# Side-chain swaps in an antibody Fv against Cphy_2398

The target is the UPF0102 protein Cphy_2398 from Lachnoclostridium phytofermentans: MNKKVEGLTKETEAANYLSEQGYQILARNYRCRLGEIDIVARENGYLVFVEVKYRTNVEKGFPEEAITIQKQRRITNTAKYYLLVNRLPESTPCRFDVVVMLKEEIRLIKNAFDAYGS

The starting antibody Fv has a heavy and a light chain: VH: EVQLVQSGAEVKKPGSSVKVSCKASGGIFSYHYYSWVRQAPGQGLEWMGAILPIFGATNYAQKFQGRVTITADESTSTAYMELSSLRSEDTAVYYCARRKFGKSHFDYWGQGTLVTVSS VL: NFMLTQPHSVSESPGKTVTISCTRSSGSIGSNPVQWYQQRPGSAPTTVIYEYSKRPSGVPDRFSGSIDSSSNSASLTISGLKTEDEADYYCQSTDSSLNEFIFGGGTKLTVL

Backbone model:
Amino acid sequence: MNKKVEGLTKETEAANYLSEQGYQILARNYRCRLGEIDIVARENGYLVFVEVKYRTNVEKGFPEEAITIQKQRRITNTAKYYLLVNRLPESTPCRFDVVVMLKEEIRLIKNAFDAYGS
Amino acid sequence: EVQLVQSGAEVKKPGSSVKVSCKASGGIFSYHYYSWVRQAPGQGLEWMGAILPIFGATNYAQKFQGRVTITADESTSTAYMELSSLRSEDTAVYYCARRKFGKSHFDYWGQGTLVTVSS
Amino acid sequence: NFMLTQPHSVSESPGKTVTISCTRSSGSIGSNPVQWYQQRPGSAPTTVIYEYSKRPSGVPDRFSGSIDSSSNSASLTISGLKTEDEADYYCQSTDSSLNEFIFGGGTKLTVL
């Protein structure tokens, strides 16, 4: 199976899971020159930027939950751009979540990292 | 450590303008919001506006729209606030304050700049 | 827009507990996070509570924050009062419709 097609299927599963957890999905695969964000959602008064991590090989267990510093920087800058382009208030409460997937098991980590540059 | 260092006190006449500087160190300047908050003698805190330097995006409180201009110079890591058409009631200590993206609180404050408007 | 109303002053003895209220005039107190700042005489404000109840690193756990939806208010509670806690305290929130940051009027805390 093509890894890009498999990744899109996993992001769909993550989006469905998040919807079941009370998230309102606003965008998927959001991209700009600064980077990309897998899912943009609203939950509990927050604008939430979600990274989806998955592993198809069960021999290794769950993927590492940590996001690299470089990835944190790209997600953060893309999130800032999202607010600007969509004319959202600068005071908009935001957070960064991670969905970690292995086979059919899903872990949701709220506030997985702080905005890069702090 | 993060530091915000502001320019010195100023005495101004009514009708003139003042420009206060705020030099940031100990962080990535362009990635934070820099706000200006003033405090008249014996009074409370009043938010005036902010800038996000990476995009040059500004946001002004309605009360100050048309009189305040907030700018940033990324090469010197310095934010500026200019207030025009000064009146005696603009006498205050002017603070710059930093805010992280996605947070609504100010985590670091400058030392304040006293601006006195008198004839 | 909305206002945040604080008592003008409060006083209490060393070792005791004080609570400072912050009442939101319109809309829910829970709609926008509430912060608390301490300002000692001649100094810039510093954060003691953010996002209703979180403490920045270095702030003692005798500082706590809470909200009450029935009174539409946030509260700063300082237990085990020390003379160094004597300061002005400001609550702060945001008005999303105006894209503005709103401060309460401030409360002078006197420790007698």
């Amino acid at each position: 199976m093509n890894k890009k097609v498999e990744g899109l299927t996993k992001e769909t599963e993550a989006a469905n899971y998040l919807s079941e957890q009370g998230y309102q999905i606003l965008a998927r695969n959001y991209r700009c020159r600064l980077g990309e964000i897998d899912i943009v959602a609203r939950e509990n008064g927050y604008l939430v930027f979600v990274e989806v991590k998955y592993r198809t090989n069960v021999e290794k267990g769950f993927p590492e939950e940590a996001i690299t510093i470089q990835k944190q920087r790209r997600i953060t800058n893309t999130a800032k751009y999202y607010l600007l382009v969509n004319r959202l208030p600068e005071s908009t409460p935001c957070r960064f979540d991670v969905v970690v997937m292995l086979k059919e098991e899903i872990r949701l980590i709220k506030n997985a990292f702080d905005a890069y540059g702090s | 450590e993060v530091q915000l260092v502001q320019s010195g006190a100023e005495v101004k006449k009514p009708g003139s303008s003042v420009k206060v500087s705020c030099k940031a160190s100990g962080g990535i300047f362009s990635y934070h919001y820099y706000s200006w908050v003033r405090q008249a003698p014996g009074q409370g805190l009043e938010w005036m506006g902010a800038i996000l330097p990476i995009f040059g995006a500004t946001n002004y409180a309605q009360k100050f729209q048309g009189r305040v201009t907030i700018t940033a110079d990324e090469s010197t890591s310095t934010a500026y606030m200019e207030l025009s058409s000064l009146r005696s009631e603009d006498t205050a200590v002017y603070y710059c304050a930093r805010r992280k993206f996605g947070k609504s609180h100010f985590d670091y404050w400058g030392q304040g700049t006293l601006v006195t408007v008198s004839s | 827009n909305f206002m945040l109303t604080q008592p003008h002053s409060v006083s209490e003895s060393p070792g005791k507990t004080v609570t400072i209220s912050c009442t939101r005039s319109s809309g829910s107190i829970g709609s926008n996070p509430v912060q608390w700042y301490q300002q000692r005489p001649g100094s810039a404000p510093t954060t003691v509570i953010y996002e209703y109840s979180k403490r920045p690193s270095g702030v003692p756990d005798r500082f706590s924050g809470s909200i009450d939806s029935s009174s539409n208010s946030a509260s700063l509670t300082i237990s085990g009062l020390k003379t160094e806690d004597e300061a002005d305290y400001y609550c702060q929130s945001t008005d999303s419709s105006l894209n503005e940051f709103i401060f309460g009027g401030g409360t002078k805390l006197t420790v007698l």

The target site combines a helical stretch (including Asn77, Lys80, Tyr81 and Leu84), strand residues (Tyr46, Phe49, Cys94 and Phe96), the Pro89–Pro93 loop and the Asp114–Ser118 tail. Antibody residues are marked heavy or light, and unmarked residues are the target's. Numbering runs sequentially along each chain.

All structures and binding changes here come from computation, not measurement.

## 1. Heavy p.Phe101Gln

Heavy Phe101 lies in CDR-H3. Its partners are unknown because the starting design cannot be placed reliably on the target. Would glutamine make the antibody bind any differently?

Prediction: Yes, probably more weakly.

This variant's placement is also uncertain. Losing an aromatic ring may cost hydrophobic contact, and the start remains the best design so far.

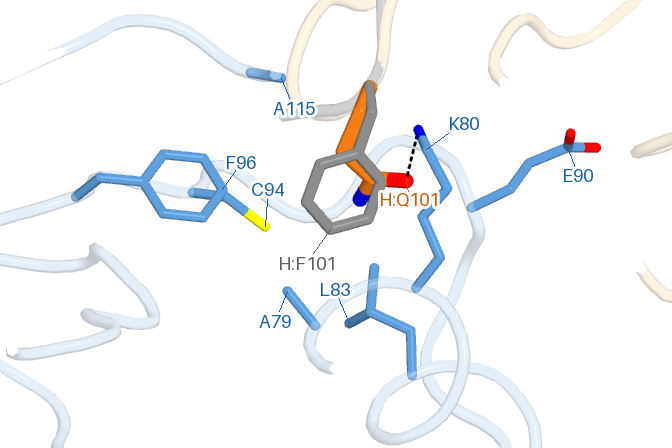
Heavy p.Phe101Gln, with the old side chain gray, the new one orange and target residues, including Leu83 and Phe96, blue. The close-ups each come from a single predicted structure, whose polar contacts are dashed; the text follows the consensus of the predictions, so the two can differ.

## 2. Heavy p.Tyr31Asn, light p.Ser53Asn and light p.Phe101Trp

These positions, in CDR-H1, CDR-L2 and CDR-L3 respectively, have no established partners. Do the swaps loosen the antibody's hold?

Prediction: Yes, the hold is probably reduced.

With no dependable complex, the cause stays open. The starting design is kept.

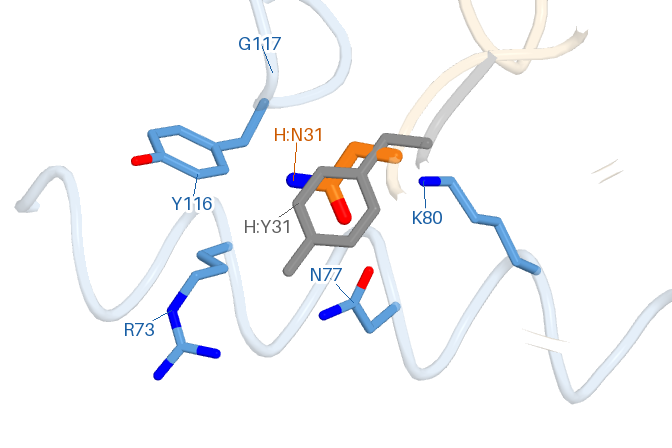
Heavy p.Tyr31Asn, shown with target Arg73, Asn77 and Lys80.

## 3. Light p.Asn32Tyr

Light Asn32 sits in CDR-L1, its contacts undetermined. How does a larger, aromatic side chain change affinity?

Prediction: It probably lowers it.

The binding geometry remains too uncertain to suggest why, and the swap is dropped.

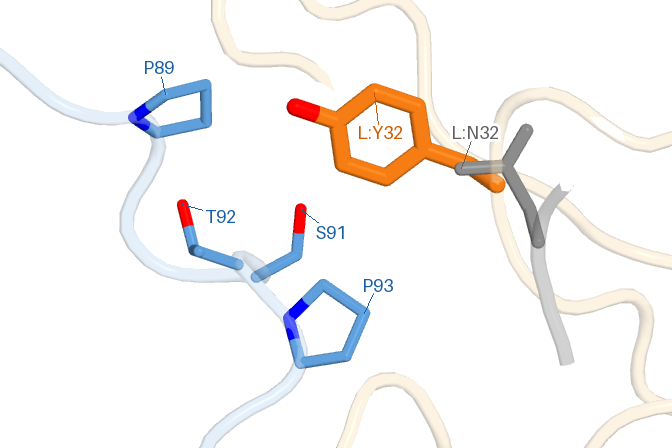
Light p.Asn32Tyr, shown with target Pro89, Ser91, Thr92 and Pro93.

## 4. Heavy p.Asn59Lys, light p.Pro33Met and light p.Asn99Trp

These swaps enlarge residues in CDR-H2, CDR-L1 and CDR-L3 whose partners are unresolved. How do they rate as a change to binding?

Prediction: Harmful, most likely.

No trustworthy arrangement emerges, and no single swap can be blamed. The start stays in place.

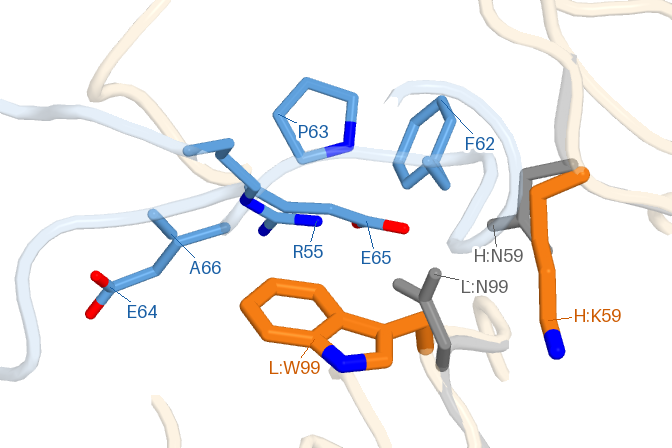
Light p.Asn99Trp and heavy p.Asn59Lys with target Arg55, Phe62 and Glu64, the old binder overlaid on the new pose.

## 5. Heavy p.Ile28Thr, heavy p.Tyr31Asn and light p.Phe101Trp

Two CDR-H1 residues become smaller and more polar, while a CDR-L3 ring grows. Their original contacts are unknown. Would this variant bind differently from the start?

Prediction: Yes, probably less tightly.

It shares two swaps with variant 2 and fares similarly, but there are no reliable contacts to explain either result. It is set aside.

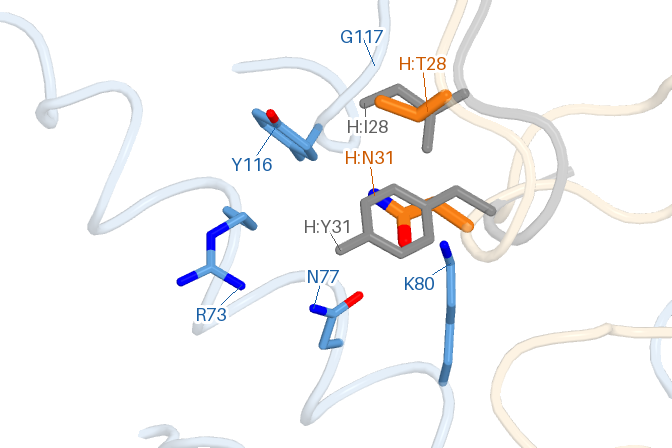
Heavy p.Tyr31Asn and p.Ile28Thr, shown with target Asn77, Tyr116 and Gly117.

## 6. Heavy p.Tyr31Glu, heavy p.Asp107Glu and light p.Leu98Ser

The old residues, in CDR-H1, CDR-H3 and CDR-L3, have no assignable partners. Does replacing them reduce the hold on the target?

Prediction: No, the hold becomes far firmer.

The complex is now well defined. Heavy Glu31 forms a salt bridge with Arg73 and hydrogen-bonds to Asn77, while its backbone bonds to Lys80. Heavy Glu107 and light Ser98 make no lasting target contact. Heavy Glu31, a good match for this polar, basic patch, is therefore the likeliest contributor, though it is not tested alone. All three swaps carry forward.

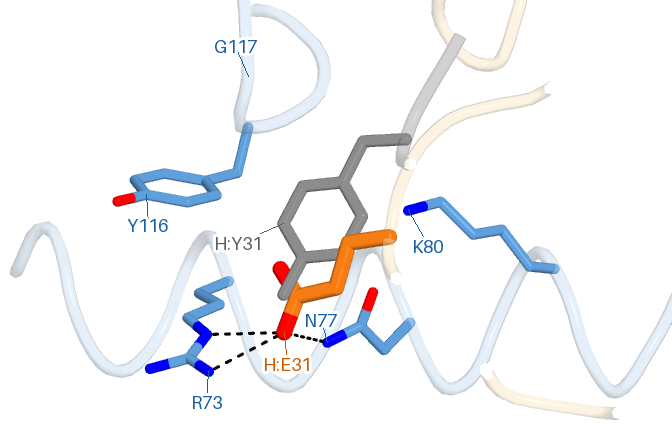
Heavy p.Tyr31Glu, shown with target Arg73, Asn77 and Lys80.

## 7. Heavy p.Glu31Gln

Heavy Glu31 engages Arg73, Asn77 and Lys80. How does a neutral amide of similar size change affinity?

Prediction: It raises it slightly.

The salt bridge goes, but heavy Gln31 hydrogen-bonds to Asn77 and Lys80, keeps the backbone bond and rests against Tyr116 and Gly117. Heavy Ile28 shifts from Arg73 to those same tail residues, while heavy Ile54 loses Arg33 and Leu34. Engaging helix and tail together may just outweigh the losses. This becomes the best design so far.

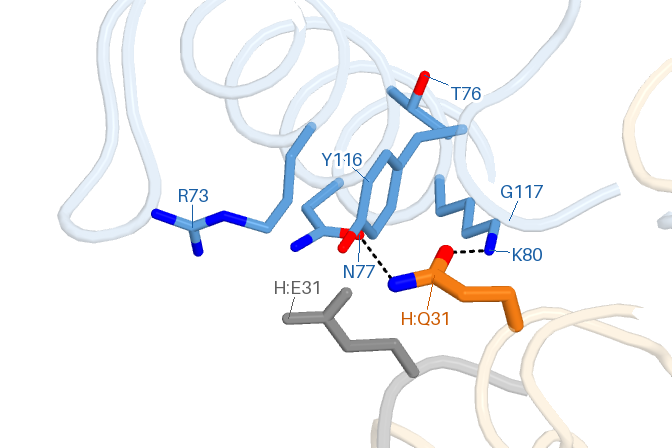
Heavy p.Glu31Gln, shown with target Arg73, Asn77, Lys80 and Tyr116.

## 8. Heavy p.Ile28Thr, p.His32Ser and p.Tyr33Lys

In CDR-H1, heavy Ile28 lies against Tyr116 and Gly117, heavy His32 grazes the tail, and heavy Tyr33 leans on Glu90. How do these swaps rate for binding?

Prediction: Very harmful.

The antibody can no longer be placed reliably. Disturbing its packing at both tail and loop may be responsible. None of the swaps is kept.

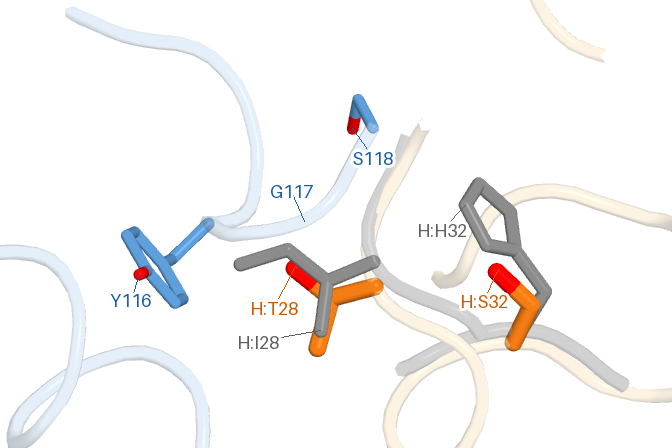
Heavy p.Ile28Thr and p.His32Ser, shown with target Tyr116, Gly117 and Ser118.

## 9. Heavy p.Gln31Asp, heavy p.Phe55Tyr and light p.Pro33Trp

Heavy Gln31 spans helix and tail, and light Pro33 meets Pro93. Heavy Phe55, in CDR-H2, nestles among Leu34, Lys80, Tyr81 and Leu84. Would the swaps alter binding relative to the best design so far?

Prediction: Yes, binding is far weaker.

The new contacts are unresolved. Aspartate may be too short, the tyrosine hydroxyl may suit its greasy surroundings poorly, or tryptophan may be too bulky. Variant 7 stands.

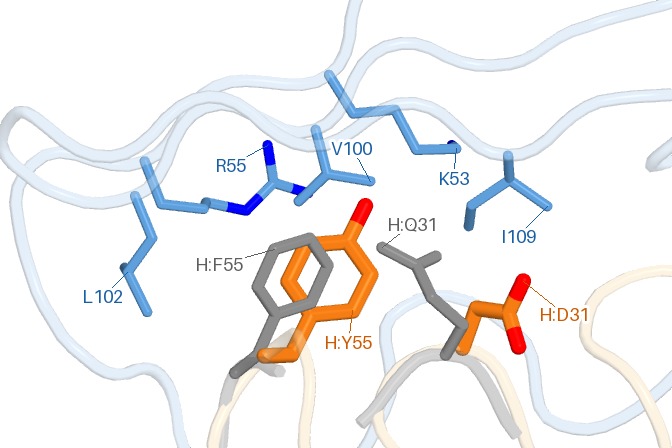
Heavy p.Phe55Tyr and p.Gln31Asp with target Lys53, Arg55 and Leu102, the old binder overlaid on the new pose.

## 10. Heavy p.Gln31Tyr, heavy p.Arg99His and light p.Thr94Ser

Heavy Gln31 bonds to Asn77 and Lys80. Heavy Arg99 (CDR-H3) pairs with Glu90's charge and bonds to its backbone, while light Thr94 (CDR-L3) hydrogen-bonds to Ser91. Do the swaps weaken the grip?

Prediction: Yes, greatly.

The placement becomes uncertain, as in every design here with heavy Tyr31. Histidine, shorter than arginine and mostly neutral, is also unlikely to preserve the salt bridge. The variant is dropped.

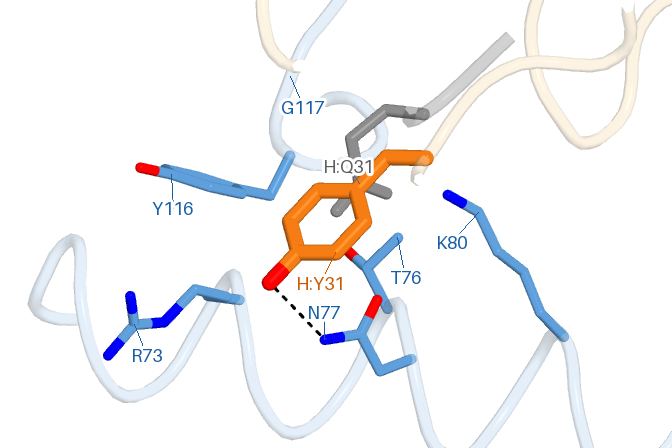
Heavy p.Gln31Tyr, shown with target Asn77, Lys80 and Tyr116.

## 11. Heavy p.Ile54Leu, light p.Pro33Phe and light p.Thr94Ala

Heavy Ile54, in CDR-H2, touches Asn77, light Pro33 touches Pro93, and light Thr94 bonds to Ser91. What do these swaps do to affinity?

Prediction: They raise it.

Light Phe33 reaches Tyr46 as well as Pro93, while heavy Leu54 and light Ala94 only brush the target. Heavy Asn59 gains a hydrogen bond to Glu90, and heavy Ser104 trades its bond to Ser91 for packing. Light Lys54 loses its bond to Tyr46. The added aromatic contact plausibly helps, although no swap is isolated. All three carry forward.

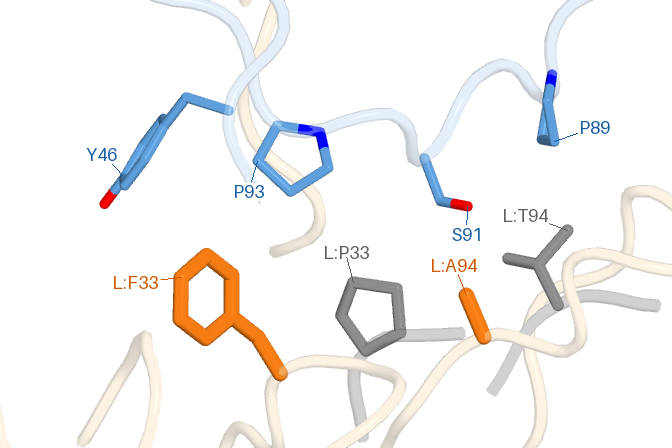
Light p.Pro33Phe and p.Thr94Ala, shown with target Tyr46, Ser91 and Pro93.

## 12. Heavy p.Ile28Thr, light p.Pro56Phe and light p.Phe101Tyr

Heavy Ile28 contacts Tyr116 and Gly117, light Phe101 contacts Glu90 and Ser91, and light Pro56 (CDR-L2) has no regular partner. How does this set rate for binding?

Prediction: Slightly harmful.

Heavy Thr28 holds Gly117 but loses Tyr116, light Tyr101 loses Glu90, and light Phe56 finds no partner. New tail contacts from heavy His32 and heavy Lys100 may soften the loss. Variant 11 remains the best design so far.

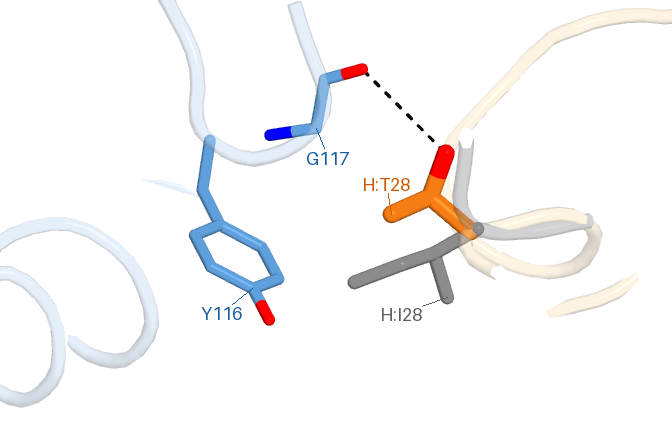
Heavy p.Ile28Thr, shown with target Tyr116 and Gly117.

## 13. Light p.Ser53Asn, p.Ala94Thr and p.Phe101Tyr

Light Ser53 makes no consistent contact, light Ala94 skims Ser91, and light Phe101 lies against Glu90 and Ser91. Would binding differ after these swaps?

Prediction: Yes, it is weaker.

Light Tyr101 adds a hydrogen bond to Glu90, light Thr94 presses on Ser91, and light Asn53 stays unengaged. However, heavy Asn59 and heavy Ser104 lose packing against that loop, so the extra bulk may disturb its fit between the chains. The swaps are discarded.

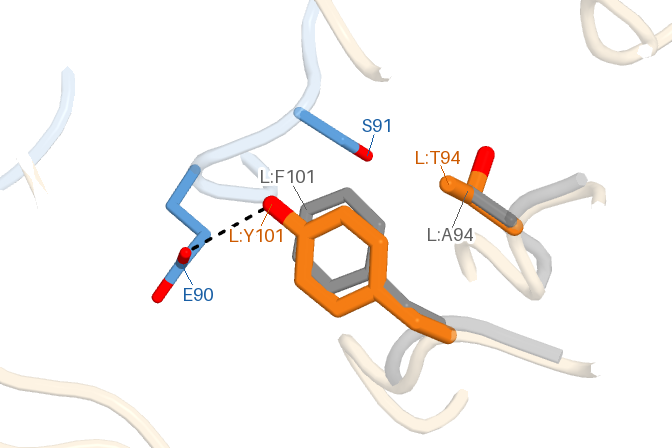
Light p.Phe101Tyr and p.Ala94Thr, shown with target Glu90 and Ser91.

## 14. Heavy p.Asn59Lys

Heavy Asn59 sits against Glu90 and hydrogen-bonds to it. Does lysine lessen the antibody's hold?

Prediction: Yes, the hold is reduced.

Despite their opposite charges, heavy Lys59 scarcely meets Glu90. Light Phe33 also loses Tyr46, and light Phe101 loses Glu90. The short amide apparently fits where a long, flexible side chain does not, and asparagine stays.

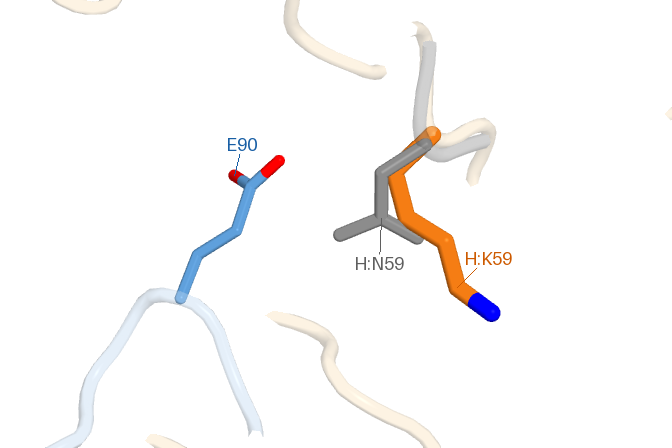
Heavy p.Asn59Lys, shown with target Glu90.

## 15. Heavy p.Ile28Thr, p.Gln31Glu and p.Arg99Lys

Heavy Ile28 holds the tail, heavy Gln31 links tail and helix, and heavy Arg99 forms a salt bridge with Glu90. How do the swaps affect affinity?

Prediction: They lower it.

Heavy Glu31 regains the Arg73 salt bridge but leaves the tail, and heavy Thr28 makes only glancing contact. Heavy Lys99 keeps the bond to Glu90's backbone without the salt bridge, and heavy Asn59 lets go of Glu90. These losses seem to outweigh new tail contacts elsewhere. The swaps are not kept.

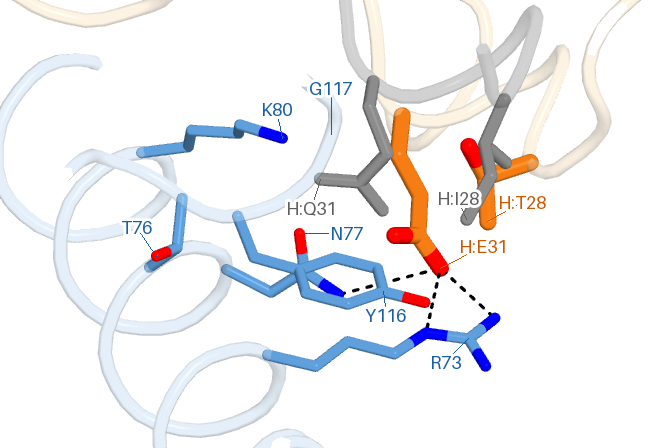
Heavy p.Gln31Glu and p.Ile28Thr, shown with target Arg73, Asn77 and Tyr116.

## What this target wants from a binder

Variant 11 is the best overall, with far stronger predicted binding than the start: VH: EVQLVQSGAEVKKPGSSVKVSCKASGGIFSQHYYSWVRQAPGQGLEWMGAILPLFGATNYAQKFQGRVTITADESTSTAYMELSSLRSEDTAVYYCARRKFGKSHFEYWGQGTLVTVSS VL: NFMLTQPHSVSESPGKTVTISCTRSSGSIGSNFVQWYQQRPGSAPTTVIYEYSKRPSGVPDRFSGSIDSSSNSASLTISGLKTEDEADYYCQSADSSSNEFIFGGGTKLTVL

Relative to the start, it carries heavy p.Tyr31Gln, p.Ile54Leu and p.Asp107Glu, plus light p.Pro33Phe, p.Thr94Ala and p.Leu98Ser.

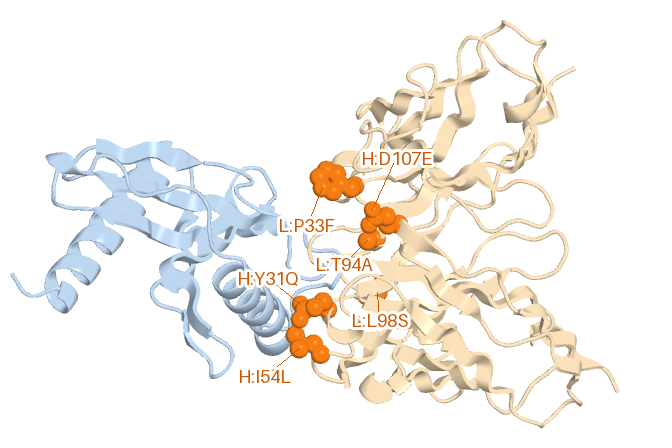
The whole final complex, with the target pale blue, the antibody pale orange and side chains that differ from the start as orange spheres.

The predictions favor aromatic rings on the target's hydrophobic patches. Heavy Phe101 sits among Phe49, Ala79, Lys80, Leu83, Cys94, Phe96 and Ala115, beside a backbone hydrogen bond between heavy Gly102 and Cys94. Heavy Phe55 covers Leu34 and the helix, while light Phe33 meets Tyr46 and Pro93.

Where helix and tail meet, they favor glutamine at heavy 31, with glutamate close behind, and isoleucine at heavy 28. Around Glu90, they favor the charge of heavy Arg99 and the short amide of heavy Asn59, flanked by the rings of heavy Tyr33 and light Phe101.

Single swaps argue against lysine at heavy 59 and, less surely, glutamine at heavy 101 and tyrosine at light 32. Threonine at heavy 28, replacements for heavy Arg99 or light Phe101, and tyrosine, asparagine or aspartate at heavy 31 also look unfavorable, though that evidence comes only from combined swaps.